Client: The target is the type II secretion system protein GspG C-terminal domain-containing protein from Bacteria division TA06.

Target sequence: MHTPMARLTMTVLLASFSLGILGCREAKQEREMVEEALDIMISMPEKTRVVADLAAIRREIELYRVHHNGSYPSSLKDLPLNLHYPDEYNYDPRTGKVSSTHYPTL

Starting minibinder: NIRKKLEKEFEKELKKLVKKYGKKSPKEFLKKGRDLFFDIVVRFVESPEFKSNKDFDEFREELKKKFKKIVKKLQ

The two are predicted to dock like this:
């Protein structure tokens, strides 16, 4: 009863525990990869946020011109903007042109 | 509308990537999924339906929800 039964019980418990641990590790590893993928997607390439910021700035510049007899704003700070990167952009109030420092061709 | 068309295209293309790479090549799936996400986002921002960064952030959150839902089915 003791030795043969104890070895069989321990073997079954170890096998069951090992199978449970392996199953949990695989599910945990897949879940971690999903979460890592979501984190990568959330962090999204900086470039897409710059594209969105530039589009928002250019739209607000045009709206400003409509309400100010064709005049350009003196500064981007005059515009109701909520930029991802407030310090990224170069603005020329003489031409109304805006560009990104890191992505000048956008 | 363009926003909904882009959301459907993202879901359709992402399901194709899951089928082709999902469990077999997860790093390749992530790379191509990220490239797809970038393409869809840029096309939304260039569309006439984009008006502000609020619209961008809402669209991005919707794509994130679709990505999470599809990837959960991979598990």
């Amino acid at each position: 009863m003791h030795t043969p039964m104890a070895r069989l019980t321990m073997t079954v418990l170890l096998a069951s525990f090992s199978l449970g641990i392996l199953g949990c590790r695989e599910a945990k590893q897949e879940r971690e990869m999903v979460e890592e993928a979501l984190d990568i997607m959330i962090s999204m390439p900086e470039k897409t946020r710059v594209v969105a910021d530039l589009a928002a700035i250019r739209r607000e510049i045009e709206l400003y011109r409509v309400h100010h007899n064709g005049s350009y704003p003196s500064s981007l700070k005059d515009l109701p903007l909520n930029l991802h990167y407030p310090d990224e952009y170069n603005y020329d109030p003489r031409t109304g042109k805006v560009s990104s420092t890191h992505y000048p061709t956008l | 509308n363009i926003r909904k068309k882009l959301e459907k295209e993202f879901e359709k293309e992402l399901k194709k990537l899951v089928k082709k790479y999902g469990k077999k090549s997860p790093k390749e799936f992530l790379k191509k999924g990220r490239d797809l996400f970038f393409d869809i986002v840029v096309r939304f921002v260039e569309s006439p339906e984009f008006k502000s960064n609020k619209d961008f952030d809402e669209f991005r959150e919707e794509l994130k929800k679709k990505f999470k839902k599809i990837v959960k089915k991979l598990q």

Consultant: All structures and changes in binding here are computed, not measured.

Client: Which way does predicted binding move with K to F at position 51 and N to E at position 53?

Consultant: Downward, with no reliable pose. Binder loop residue K51 only grazes target R59, but N53, on helix 3, hydrogen-bonds to target D53 and the N82 backbone. Glutamate may repel that aspartate, though either mutation could be responsible.

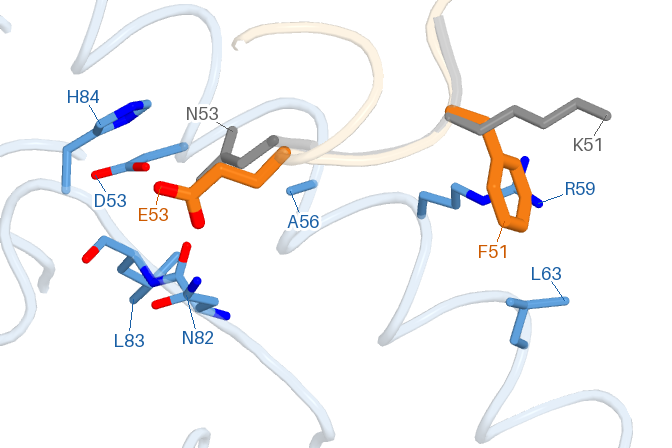
N to E at position 53 and K to F at position 51, overlaid on the reference pose near target D53, R59 and N82, with old side chains gray, new ones orange and target residues blue. Each close-up shows one of several predicted models, with close polar atoms joined by dashes; the text follows the consensus of the predictions, so the two can differ.

Client: Are F to R at position 67 and V to T at position 71 favourable?

Consultant: No, they are predicted to be unfavourable, and the placement becomes uncertain. On binder helix 3, F67 rests against target A37, L38 and M41, and V71 against V34. Charge and added polarity probably suit this greasy stretch poorly.

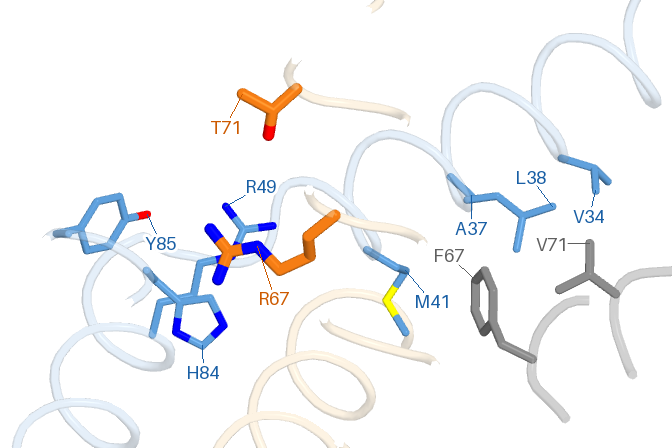
F to R at position 67 and V to T at position 71, overlaid on the reference pose near target V34, L38 and M41.

Client: I'm considering a candidate with L to M at position 30 and F to Q at position 38. Better or worse than the reference?

Consultant: Worse; predicted binding drops, and no dependable pose emerges. On binder helix 2, L30 meets target A37 and F38 lies against K47. Glutamine may cover the lysine's hydrocarbon stem less well than a ring does.

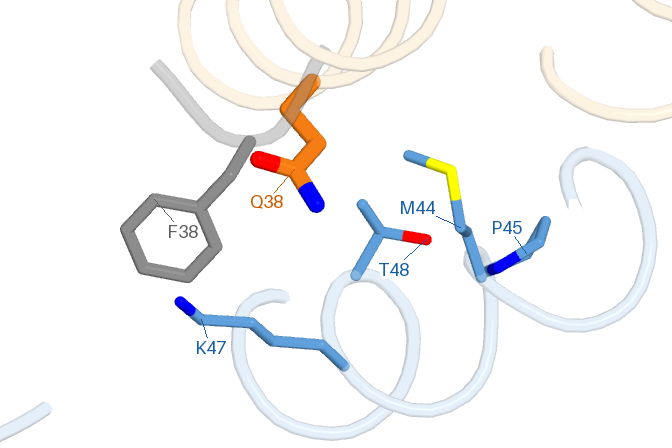
F to Q at position 38, near target K47 and T48.

Client: Do P to L at position 26 and F to I at position 50 weaken the modelled interaction?

Consultant: Yes, they weaken it, leaving the pose unresolved. Binder P26, on helix 2, touches target M33, and loop residue F50 touches A55. Both replacements stay hydrophobic, so shape may be the difficulty.

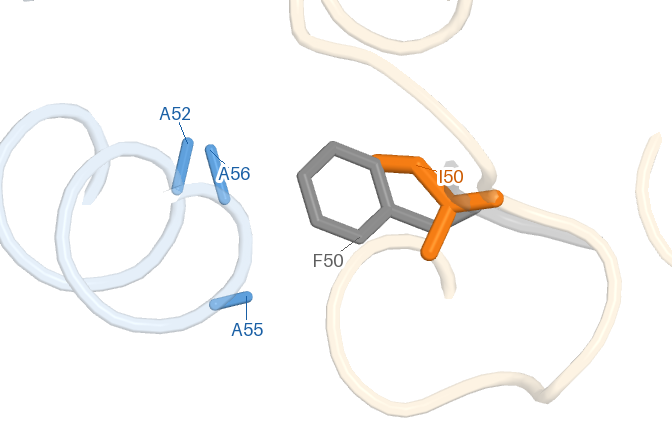
F to I at position 50, overlaid on the reference pose near target A52, A55 and A56.

Client: What direction do R to I at position 60 and K to E at position 64 give?

Consultant: No real change in predicted binding, so the reference stays. On binder helix 3, R60 sits near the similarly charged target R49, and K64 touches I42. Their replacements only brush target T48 and P45. Lost packing may offset any relief from repulsion.

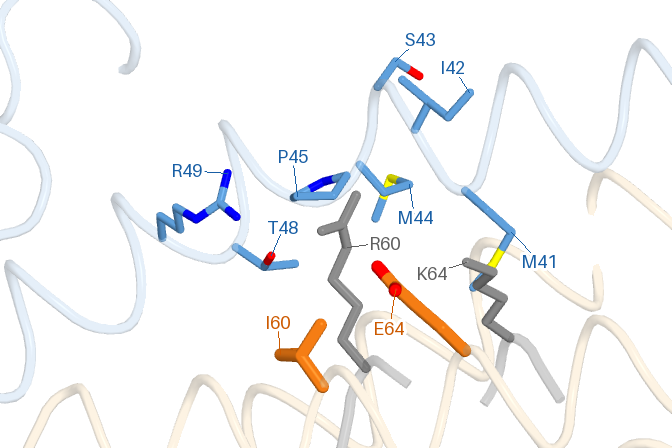
R to I at position 60 and K to E at position 64, near target I42, P45, T48 and R49.

Client: Is F to Y at both positions 56 and 67 favourable?

Consultant: Yes, strongly favourable in the prediction, and this candidate becomes the reference. Both sit on binder helix 3. Y56 keeps the ring's contacts with target R49, A52 and H84 and adds a hydrogen bond to T48, while Y67 still covers A37, L38 and M41. That bond plausibly helps, but the two mutations cannot be credited separately.

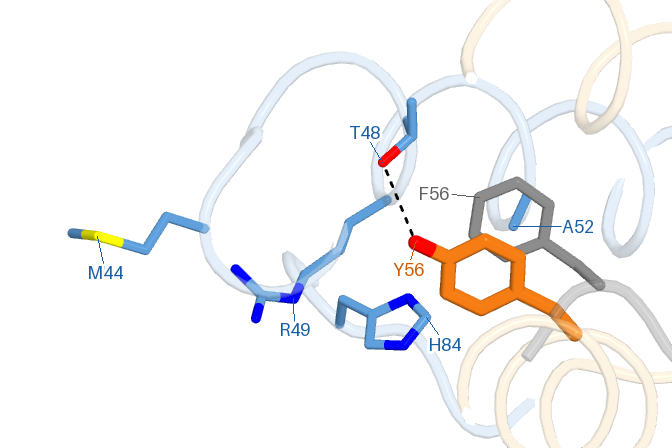
F to Y at position 56, near target T48, R49, A52 and H84.

Client: Would a candidate with N to M at position 53 and Y to V at position 56 be better or worse?

Consultant: Much worse; predicted binding falls and no credible pose remains. Methionine cannot reproduce binder N53's hydrogen bonds to target D53 and N82, and valine lacks Y56's ring and hydroxyl. Either loss could unsettle the grip around target H84.

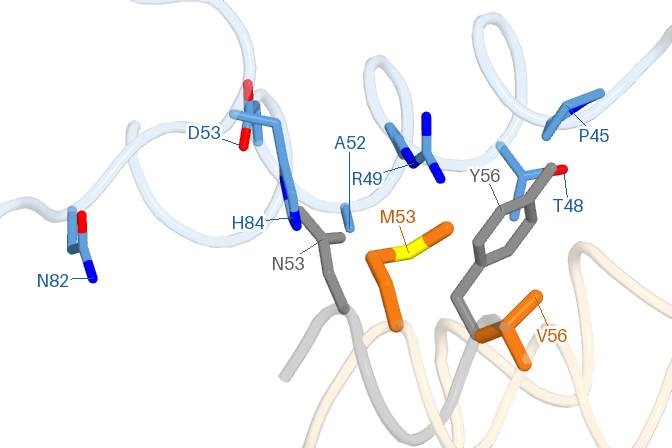
N to M at position 53 and Y to V at position 56, near target T48, D53, N82 and H84.

Client: Do F to I at position 50 and Q to E at position 75 weaken the modelled interaction?

Consultant: Yes, greatly, and the binder has no settled placement. Its F50 covers target A55 and A56, and its terminal Q75 lies by E30, which could repel a glutamate. Both candidates with isoleucine at 50 fare poorly, though each carries another mutation.

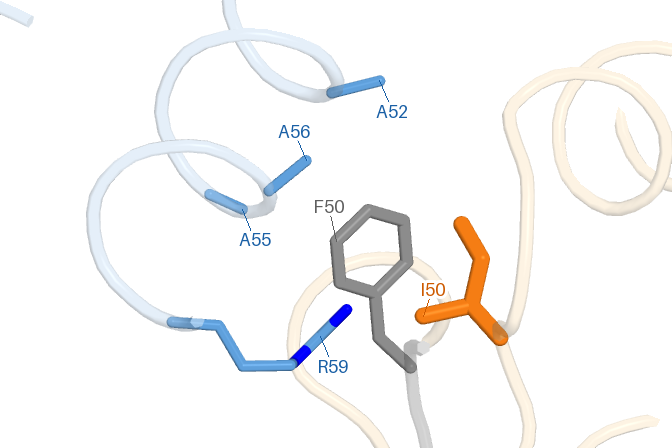
F to I at position 50, near target A55 and A56.

Client: Which way does it go with F to W at position 50 and R to Q at position 60?

Consultant: Sharply downward for predicted binding. Binder W50 still covers target A55 and A56, but nearby V45 loses A55. Q60 gives up the arginine's contact with target I42 and scarcely reaches R49. The larger ring may disturb its neighbours, although the contacts do not fully explain so large a drop.

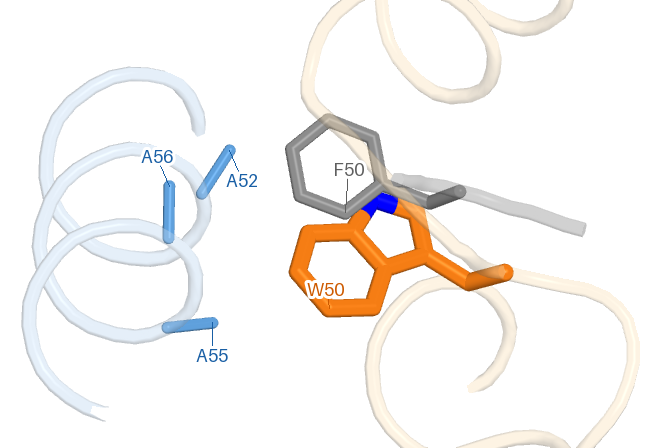
F to W at position 50, near target A52, A55 and A56.

Client: Are R to A at position 34 and V to S at position 45 favourable?

Consultant: No, the prediction is strongly unfavourable, without a trustworthy pose. On binder helix 2, R34 leans on target I40, and V45 fits against A52 and A55. Both replacements are smaller, which probably leaves those nonpolar surfaces uncovered.

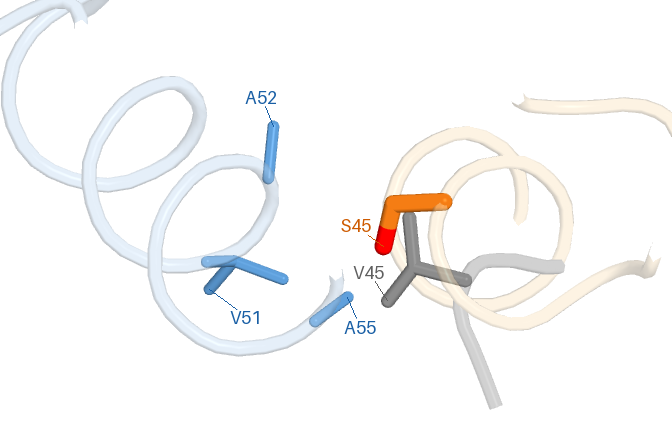
V to S at position 45, near target A52 and A55.

Client: Should I expect better or worse from P to F at position 26 and N to T at position 53?

Consultant: Much better; predicted binding improves, and this becomes the reference. Binder P26 has no lasting contact in the previous reference, whereas F26 reaches target M33 and A37. T53 keeps the hydrogen bond to the target's N82 backbone and the contact with H84, but drops the bond to D53, which thus seems dispensable. The new aromatic packing may contribute, though neither mutation appears alone.

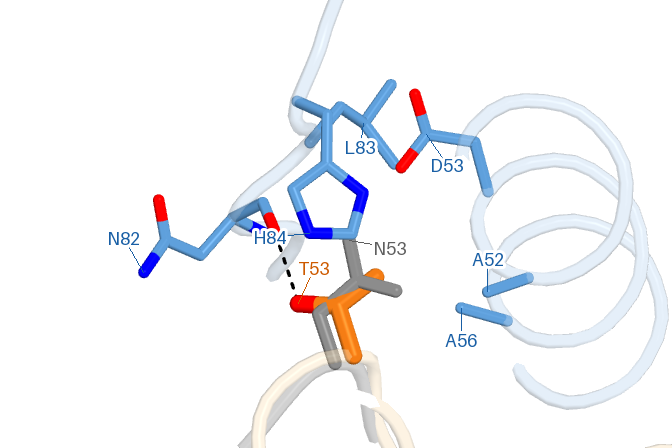
N to T at position 53, near target D53, N82 and H84.

Client: Do R to M at position 60 and Q to L at position 75 weaken the modelled interaction?

Consultant: No, it tightens, and both mutations carry forward into the reference. Binder M60 trades contact with target I42 for M44 and removes a positive charge near R49. L75 settles against target M33 and V34, where glutamine only skims E30. Nonpolar side chains seem to suit both sites, but the pose also shifts, bringing binder K23 onto target M33, so the gain may be distributed.

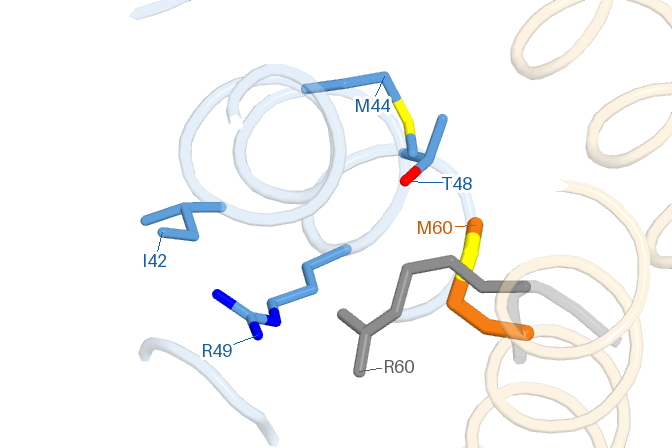
R to M at position 60, near target I42, M44 and R49.

Client: What is the direction for G to V at position 33 and V to K at position 41?

Consultant: Predicted binding goes steeply downward, with no convincing pose. On binder helix 2, G33 lies just within reach of target I40, and V41 sits against T48. Valine may crowd the first site, or a long, charged lysine may fit the second badly.

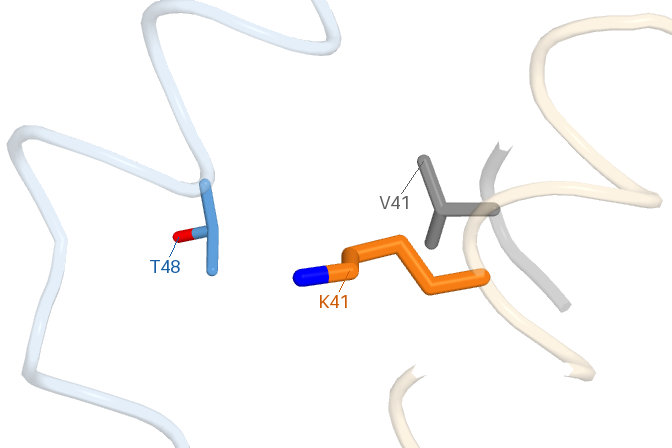
V to K at position 41, near target T48.

Client: Are F to L at position 29 and F to N at position 37 favourable?

Consultant: No, they are predicted to be unfavourable. On binder helix 2, F29 only grazes target A37, and leucine makes no stable contact. F37 covers target I40 and M44, whereas N37 meets I42 in a shifted pose that takes binder F26 off M33 and E36. Losing the ring over that hydrophobic patch is a plausible cause.

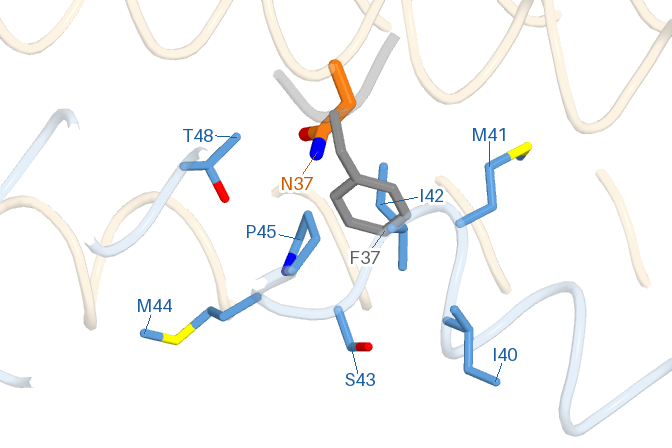
F to N at position 37, near target I40, I42 and M44.

Client: How does a candidate with F to L at position 29 and L to I at position 30 compare with the reference?

Consultant: Worse; predicted binding drops. Binder L29 again has no steady partner, and I30 keeps target A37 while exchanging E36 for I40. Further away, binder M60 loses target M44. F29 might support the binder's own fold, but these contacts cannot establish that.

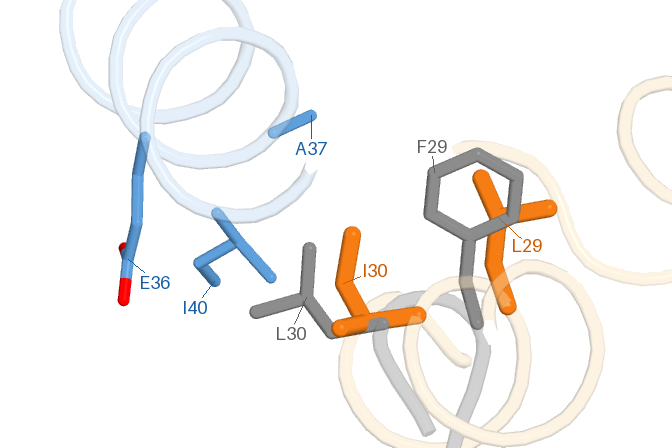
L to I at position 30 and F to L at position 29, near target E36, A37 and I40.

Client: Do K to Y at position 64 and L to Y at position 75 weaken the modelled interaction?

Consultant: Yes, severely. Binder Y64 keeps target M41 and adds I42, while Y75 keeps M33 and V34 and adds E30. Yet binder K23, M60 and Y67 lose target M33, M44 and I40, respectively. The bulky rings may gain local contact at the expense of the wider fit.

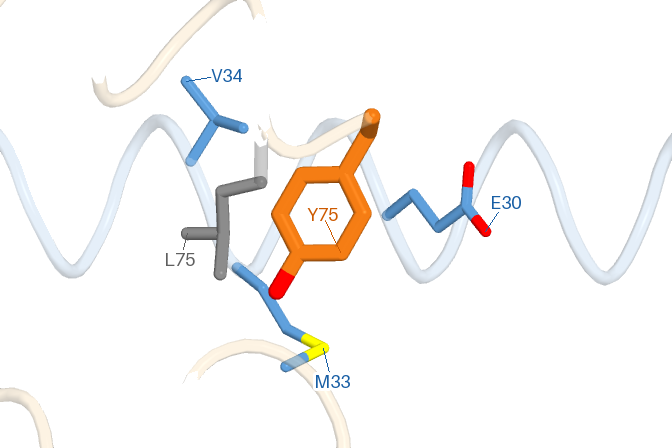
L to Y at position 75, with the old binder overlaid on the new pose, near target E30, M33 and V34.

Client: Which direction follows from V to H at position 41 and Y to K at position 56?

Consultant: Far downward in the prediction, and the pose is undetermined. Binder V41 and Y56 both meet target T48, and Y56 hydrogen-bonds to it and to the R49 backbone. Lysine removes the ring and would put a positive charge by R49, while histidine may be too bulky or polar to replace valine.

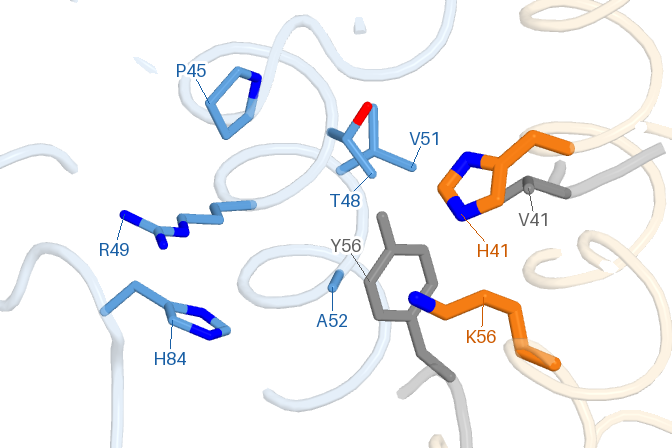
Y to K at position 56 and V to H at position 41, near target T48, R49 and H84.

Client: Are F to Q at position 29 and Y to K at position 56 favourable?

Consultant: No, predicted binding is far poorer, again with no clear pose. Binder F29 has little contact to lose at target A37, whereas Y56 is surrounded by T48, R49, A52 and H84. The recurring lysine is the likelier cause, though mutations at 29 also accompany other declines.

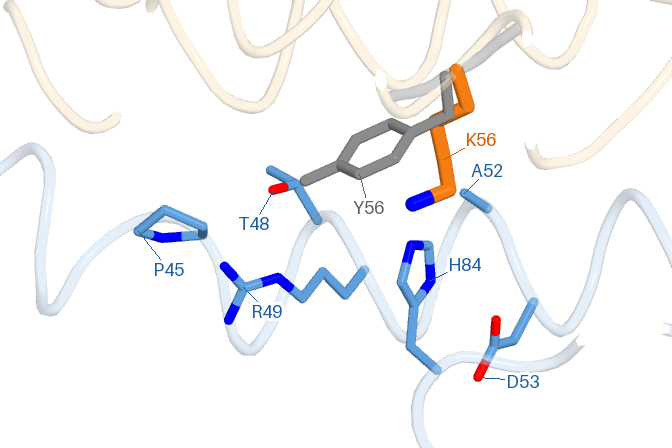
Y to K at position 56, overlaid on the reference pose near target T48, R49 and H84.

Client: Would R to W at position 34 and T to R at position 53 make a better or worse candidate to order?

Consultant: Much worse; predicted binding drops. Binder W34 keeps target M44 but swaps I40 for K47. R53 hydrogen-bonds to target N82 and the L83 backbone, yet binder V45 loses A55 and F50 loses A56. The larger side chains may pry the binder off those alanines despite the new bonds.

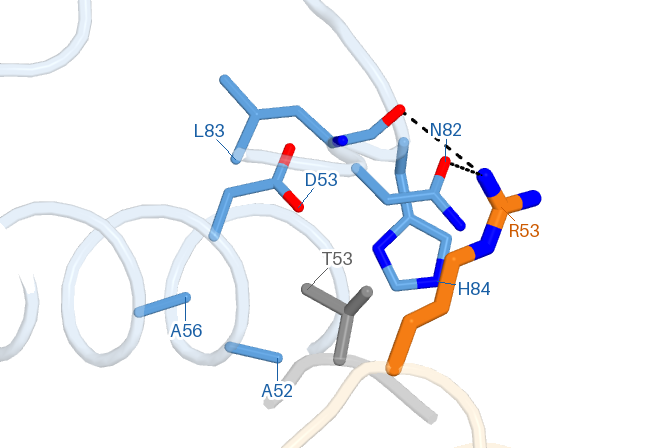
T to R at position 53, near target N82, L83 and H84.

Client: Which design is best overall?

Consultant: The one carrying F26, T53, Y56, M60, Y67 and L75. It is predicted to bind far better than the starting design, with a confidently modelled interface.

Its sequence is: NIRKKLEKEFEKELKKLVKKYGKKSFKEFLKKGRDLFFDIVVRFVESPEFKSTKDYDEFMEELKKKYKKIVKKLL

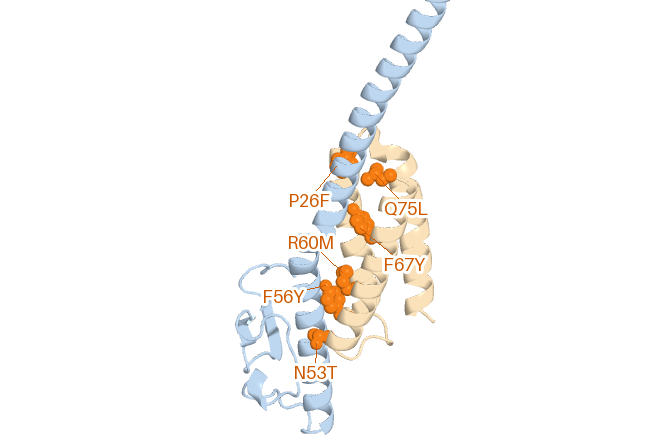
The whole final complex, with the target pale blue, the binder pale orange and side chains that differ from the start as orange spheres.

Client: What does this target want from a binder?

Consultant: The predictions favor well-fitted nonpolar packing along the target's helical surface, with hydrogen bonds around T48, N82 and H84. Because the mutations come in pairs, individual preferences are inferences.

At the polar site, they favor tyrosine at binder position 56, against target T48, R49, A52 and H84. Beside it, binder 53 suits a compact side chain that can bond to the target's N82 backbone, such as threonine, and binder D57 bonds to H84.

Along the nonpolar surface, they favor binder F26, L30 and L75 around target M33, V34 and A37, binder Y67 and V71 by target L38, and binder R34, F37 and M60 around target I40 and M44. Binder F38 covers target K47, compact V41 meets T48, and V45 and F50 cover the alanines at target 52, 55 and 56.

They disfavor removing the rings at binder 29, 37, 38, 50, 56 or 67, putting long side chains at 53, and introducing charge at 41, 56 or 67. Extra bulk at binder 34, 50, 64 or 75 also warrants caution, since new local contacts there come with losses elsewhere and weaker predicted binding.